The target is a predicted DNA-binding protein of the MmcQ/YjbR family, from Micrococcales.

Target sequence: MSPAEPGAPASTPERAHVRELCLALPDATSDFPFGPDSEVFRVRRKMFALVMHNARVSPHWTVNLKVDPDMLPGLVAAHDDVLPGYHMNKRHWVSVELHPRIDRTFLADLVEDSYDLVVSGLPVRHRPVTHQHPTGETRPGGPA

Starting binder sequence: MSEDERMAAYFKAELRELREELKKGQSPETIRAFKLALLYYDMIAGEGDEEDEEFYDAYEELP

Modelled complex:
Amino acid sequence: MSPAEPGAPASTPERAHVRELCLALPDATSDFPFGPDSEVFRVRRKMFALVMHNARVSPHWTVNLKVDPDMLPGLVAAHDDVLPGYHMNKRHWVSVELHPRIDRTFLADLVEDSYDLVVSGLPVRHRPVTHQHPTGETRPGGPA
Amino acid sequence: MSEDERMAAYFKAELRELREELKKGQSPETIRAFKLALLYYDMIAGEGDEEDEEFYDAYEELP
């Protein structure tokens, strides 16, 4: 029996996948400010994703992502697994349930969009280097 | 003042108070409250100012 705080809920392939997506983005870091069931992903100190498990909210892991507020109602309406952000600014954040049948391409697009929105709010000189150049290489750094 | 600006100001005031409490001692309750207030502030605030860097500095020193 674990008398205090047991380890994180069992990770799932979907949770592991979204974590990989987040950490592949330029200058992304993460930590666990509230313990193993909540991982905050940041670029230049600003949060762009929160992966969490809270059985009161969902039986699945969720990822909370920033979205264009003009797109948010349509995302929620079109996708069963997208909800308005729990305890978050519901105009700018959604919660995506990471169930086994989640569309991974859709999820990857939302993660990248959230990152791009957060980066666009930074002064240009504070952005990751890959987001400062007019040279045509604007993607996260990877070997060509 | 927009609702987002009002809420950001609220959490910024909470962060100031909690940061002062952390200087007196780092109880688990105060640490958690500071981390939570910063999380909510981060979700709501637009461009920050130099004071925001002090909150991130404090956060990074916590366990």
């Amino acid at each position: 029996m674990s008398p205090a705080e047991p380890g994180a809920p069992a990770s799932t392939p979907e949770r592991a996948h979204v974590r990989e997506l987040c950490l592949a983005l330029p200058d992304a870091t993460s930590d666990f400010p509230f313990g193993p069931d909540s991982e905050v992903f940041r670029v230049r100190r600003k949060m762009f994703a929160l992966v969490m498990h809270n059985a009161r909210v969902s039986p699945h892991w969720t990822v909370n992502l920033k979205v264009d507020p003009d797109m948010l109602p349509g995302l929620v309406a079109a996708h069963d697994d997208v909800l308005p952000g729990y305890h978050m600014n519901k105009r700018h954040w959604v919660s995506v349930e990471l169930h086994p049948r989640i569309d991974r391409t859709f999820l990857a697009d939302l993660v990248e969009d959230s990152y791009d929105l957060v980066v666009s709010g930074l002064p240009v000189r504070h952005r990751p280097v890959t987001h400062q150049h007019p040279t045509g290489e604007t993607r996260p750094g990877g070997p060509a | 003042m927009s609702e987002d600006e009002r809420m950001a100001a609220y959490f910024k005031a909470e962060l100031r108070e909690l940061r002062e409490e952390l200087k007196k001692g780092q109880s688990p309750e105060t640490i958690r409250a500071f981390k939570l207030a910063l999380l909510y502030y981060d979700m709501i605030a637009g461009e920050g100012d130099e004071e925001d860097e002090e909150f991130y500095d404090a956060y990074e020193e916590l366990p």

All structures and outcomes here come from computational prediction, and none from experiment.

## Mutant 1: M43S

With M43S, the modelled interaction gets stronger. In the binder's second helix, M43 packs against target M47, M88 and W93 and makes a backbone hydrogen bond to W93. Serine gives up only the M47 contact. Elsewhere, binder D4 gains a hydrogen bond to target H92, while binder D42 and I44 come to rest against target K46 and N89, respectively. The smaller side chain may let the helix settle more snugly. This mutant becomes the reference, the best design so far and the basis for the next mutation.

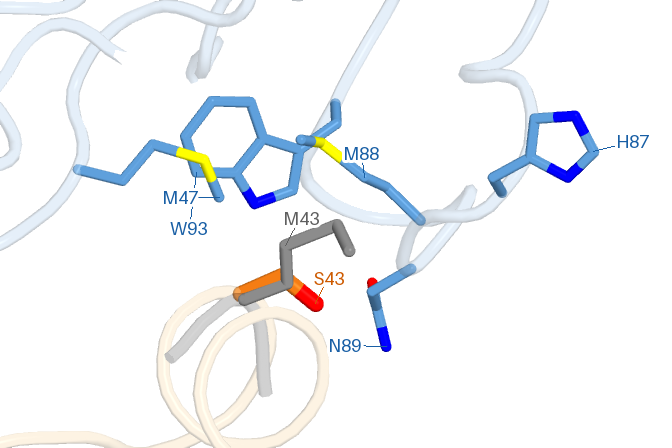
M43S beside target M47, H87, M88, N89 and W93, with the old side chain in gray, the new one in orange and target residues in blue. In every panel, a dashed line is a polar contact in that particular model; the text counts only contacts that most of the models share.

## Mutant 2: K35M

K35M is predicted to be very harmful. K35, also in the second helix, lies against target P33 and F34 and hydrogen-bonds to the P33 backbone. Methionine preserves the packing but has no amino group to donate that bond, and binder D42 also loses its packing against target K46. A nonpolar chain of similar length appears insufficient here, so K35 stays.

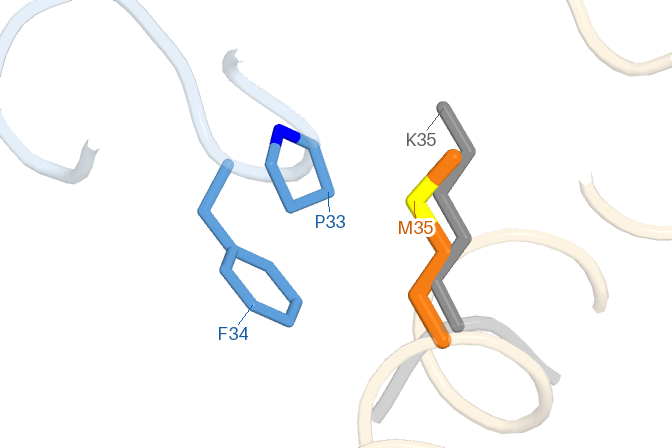
K35M with target P33 and F34.

## Mutant 3: K35G

Predicted binding is sharply reduced by K35G, and the model finds no reliable arrangement for the complex. Glycine has no side chain to supply lysine's hydrogen bond or its packing against target P33 and F34. Its flexibility may also destabilize the helix. The mutation is discarded.

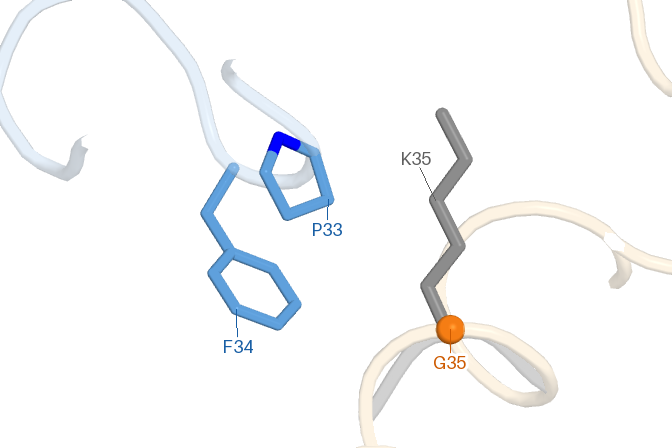
K35G with target P33 and F34.

## Mutant 4: I44Y

The I44Y mutant outperforms the reference in silico. Isoleucine and tyrosine both lie against target N89, so the differences appear at nearby positions in the second helix. Binder Y40 gains a hydrogen bond to target H87, binder S43 adds a backbone hydrogen bond to N89, and binder D42 shifts its packing from target K46 to M47. The broad ring may seat the helix better against this target loop. The reference now carries M43S+I44Y.

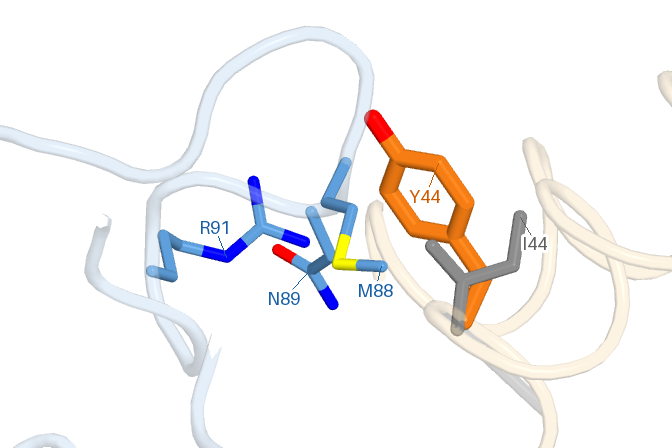
I44Y with target M88, N89 and R91.

## Mutant 5: A58I

A58I leaves predicted binding essentially unchanged. Position 58 is in the binder's third helix, and neither alanine nor isoleucine makes lasting contact with the target. The added hydrophobic bulk seems to have no partner to engage, and the reference keeps A58.

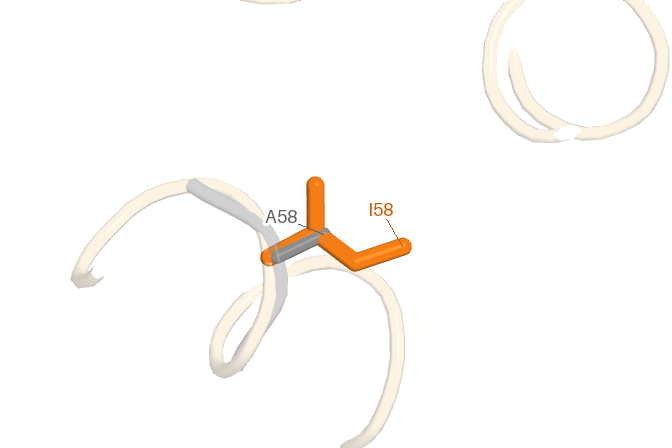
A58I, with no target residue close enough to be drawn.

## Mutant 6: Y56N

The modelled interaction gets weaker with Y56N. From the third helix, Y56 packs against target R45 and K46, whose long side chains offer a surface for an aromatic ring. The shorter asparagine reaches only R45, and binder D42 loses its salt bridge to target R42. Tyrosine may therefore both cover this basic patch and support a neighboring charge pair. It is retained.

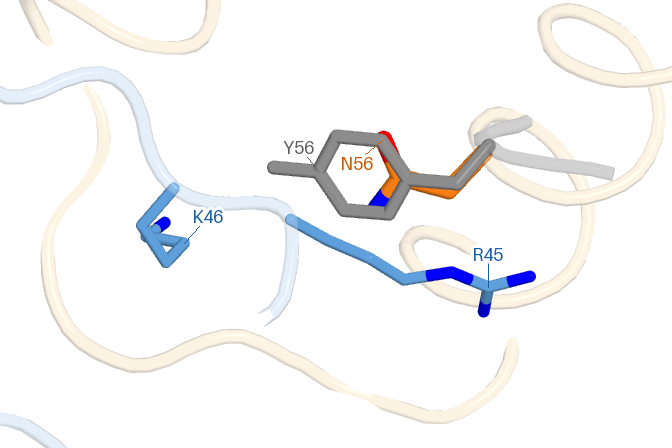
Y56N with target R45 and K46.

## Mutant 7: D42L

D42L is predicted to be highly harmful. Binder D42, in the second helix, forms salt bridges with target R42 and K46 and touches M47. Leucine can form neither bridge, and the mutant has no dependable modelled pose. Placing a hydrocarbon beside two positive charges in place of their acidic partner is the likely cause. D42 stays.

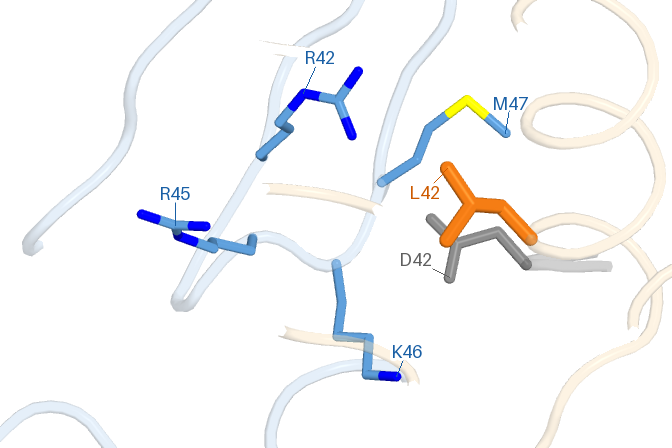
D42L with target R42, R45, K46 and M47.

## Mutant 8: Y56A

Y56A underperforms in silico and is set aside. Like asparagine, alanine keeps contact with target R45 but loses K46, and the bridge from binder D42 to target R42 again disappears. Binder E3 also leaves target R91. A new salt bridge between binder D52 and target K46 does not make up the difference. Since a polar and a nonpolar replacement fare alike, the missing ring is the probable common cause.

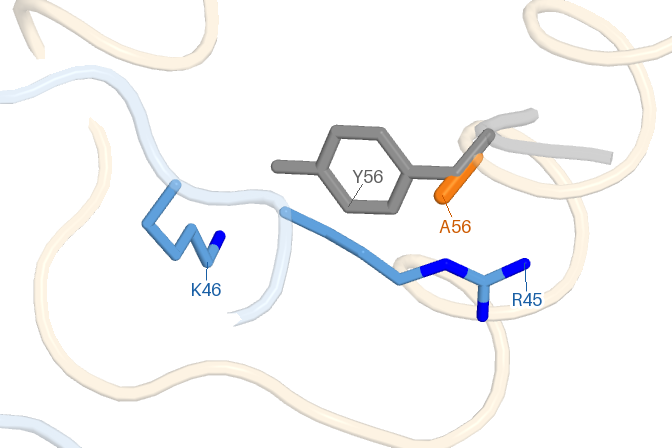
Y56A with target R45 and K46.

## Mutant 9: D4E

D4E is predicted to be harmless, though it brings no clear gain. In the first helix, D4 forms a salt bridge with target R91 and hydrogen bonds with N89 and H92. The longer glutamate keeps the bridge and trades the hydrogen bonds for packing against R91 and H92, while binder E3 loses contact with R91. Either acid appears to serve, and the reference retains D4.

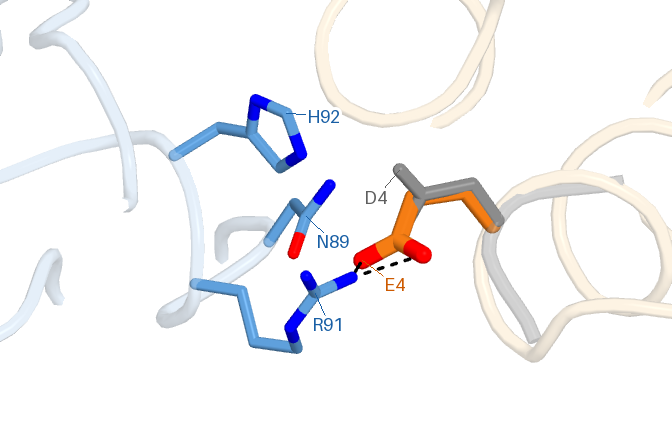
D4E with target N89, R91 and H92.

## Mutant 10: S43N

With S43N, the modelled interaction becomes much weaker. Binder S43 fits against target M88 and W93 and hydrogen-bonds with N89 and W93. Asparagine adds a hydrogen bond to W93, but loses the packing on that residue and one of the bonds to N89. Binder Y40 also separates from target H87, and binder Y59 loses its hydrogen bond to target R42. Because serine also surpasses methionine, the site probably suits a small side chain, and polarity alone is not enough. S43 remains.

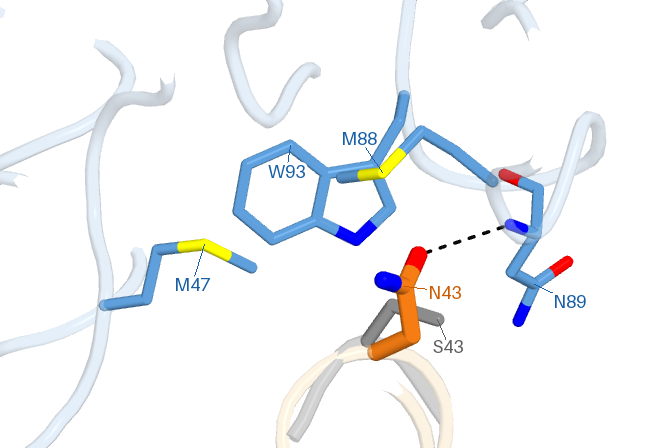
S43N with target M47, M88, N89 and W93.

## Mutant 11: L39P

Predicted binding falls steeply with L39P, and the binder cannot be placed on the target with confidence. L39 makes hydrophobic contacts with target F34 and M47 from within the second helix. Proline lacks leucine's reach and the backbone NH needed for helical hydrogen bonding, so it may disturb both the packing and the helix. The reference keeps L39.

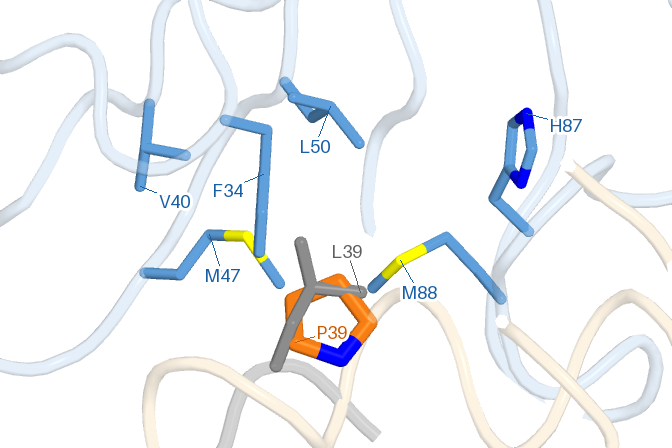
L39P with target F34, V40, M47, L50, H87 and M88.

## Mutant 12: Y59Q

The Y59Q mutation is predicted to be harmful. In the third helix, Y59 packs against target D31, P33 and R42 and hydrogen-bonds to D31 and R42. Glutamine only grazes R42. Binder D42 also loses its bridge to target R42 and moves its packing from M47 to K46, while binder E3 leaves target R91. The site seems to need tyrosine's combination of a flat ring and a distant hydroxyl, so Y59 is kept.

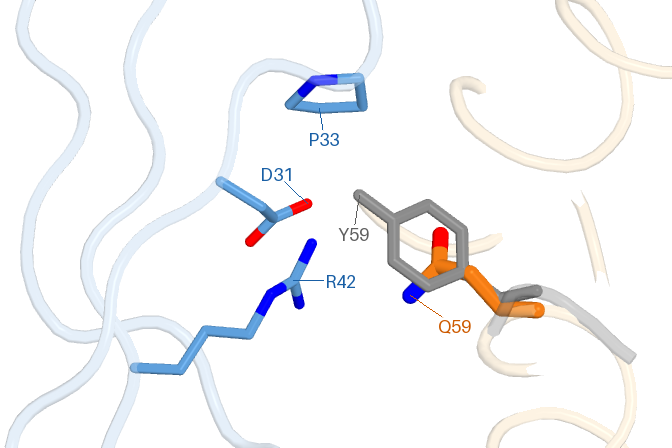
Y59Q with target D31, P33 and R42.

## Mutant 13: D42N

D42N underperforms the reference by a wide margin in silico. Asparagine has nearly the shape of aspartate, still touches target M47 and even hydrogen-bonds to its backbone. However, both salt bridges, to target R42 and K46, are gone, as is the contact between binder E3 and target R91. Together with D42L, this points to negative charge as the key property at binder position 42. The mutation is dropped.

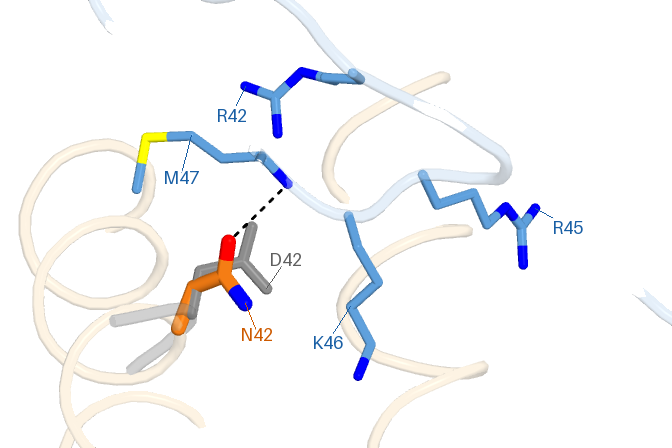
D42N with target R42, R45, K46 and M47.

## Mutant 14: E60D

Predicted binding is reduced by E60D. Both acids form a salt bridge from the third helix to target R45, so the contacts do not explain the loss. The shorter aspartate may reach less comfortably or favor the helix less. E60 stays in the reference.

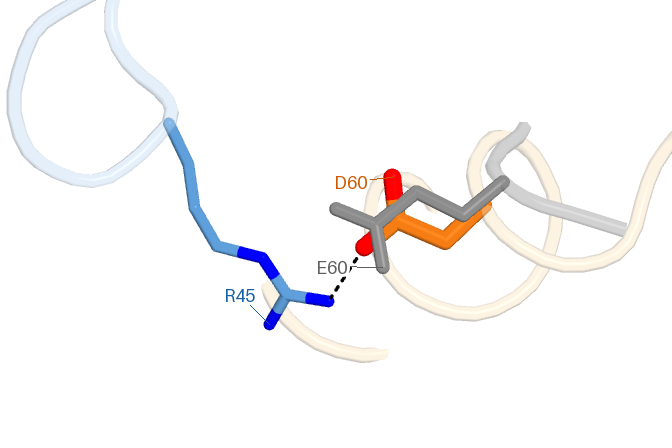
E60D with target R45.

## Mutant 15: E3Y

E3Y makes the modelled interaction weaker. Both residues lie against target R91 from the first helix, and the only other change is added packing between binder D42 and target K46. The contacts reveal no clear cause, although a negative charge near the arginine may help even without a salt bridge. E3 is retained.

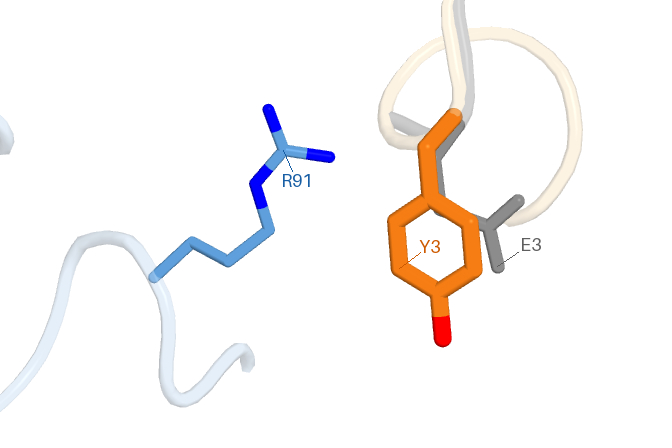
E3Y with target R91.

## Mutant 16: S2D

In silico, S2D performs far below the reference. S2, in the binder's N-terminal loop, has no persistent target contact, whereas aspartate forms a salt bridge with target R91. Binder E60 also gains packing against target R45. In exchange, binder E3 loses contact with R91, binder D42 loses its bridge to target K46, and binder S43 loses its hydrogen bond to the target N89 backbone. The new charge pair may pull the binder away from more valuable contacts, and S2 is kept.

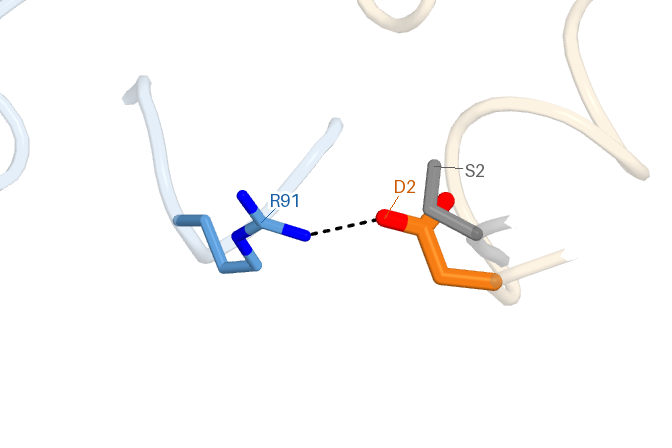
S2D with target R91, showing the old binder superimposed on the new pose.

## Mutant 17: L39R

L39R is predicted to be severely harmful, leaving no trustworthy pose for the complex. It puts a long, charged side chain where leucine meets the nonpolar target residues F34 and M47. Arginine is generally comfortable in a helix, so this result, alongside L39P, suggests that the hydrophobic fit itself matters. The mutation is not adopted.

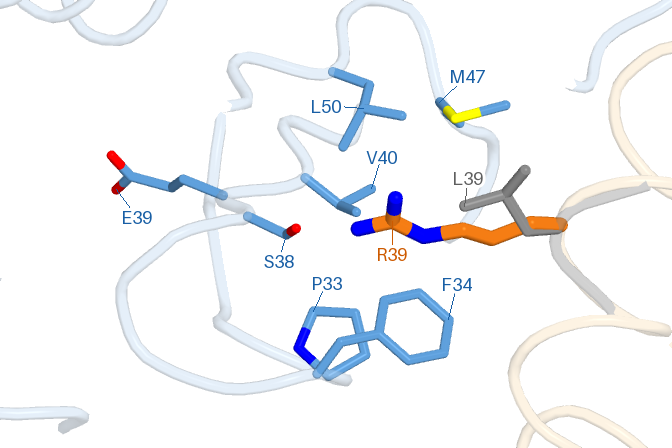
L39R superimposed on the reference pose, with target P33, F34, S38, E39, V40, M47 and L50.

## The final design

The best design overall is M43S+I44Y. Its interface is modelled with confidence, and its predicted binding is greatly improved over the starting binder.

Final binder sequence: MSEDERMAAYFKAELRELREELKKGQSPETIRAFKLALLYYDSYAGEGDEEDEEFYDAYEELP

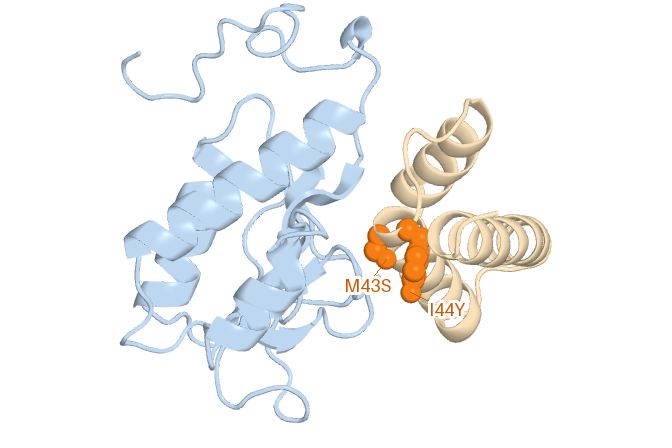
The final complex, with the target in pale blue, the binder in pale orange and the side chains that differ from the start as orange spheres.

## What the target wants from a binder

The predictions favor a second helix that matches several kinds of target surface. Binder K35 supplies packing and a hydrogen bond at target P33 and F34, and hydrophobic L39 covers target F34 and M47. Binder position 42 needs a negative charge facing target R42 and K46. A small serine at 43 and a tyrosine at 44 suit the region around target M88, N89 and W93. Binder L36 and Y40 also contact target F34 and H87, respectively, but their importance is untested.

In the third helix, the predictions favor tyrosines at 56, against target R45 and K46, and at 59, against target D31, P33 and R42. Binder E53, D57 and E60 pair with target R45, with glutamate preferred over aspartate at 60. In the first helix, glutamate at 3 and either acid at 4 suit target R91.

The changes to avoid, according to the models, are removing the lysine at binder position 35, putting proline or arginine at 39, neutralizing 42, enlarging 43, and shrinking the tyrosines at 56 and 59. An extra acid at position 2 is also disfavored despite its new salt bridge, since a contact appears to help only when the rest of the interface can accommodate it.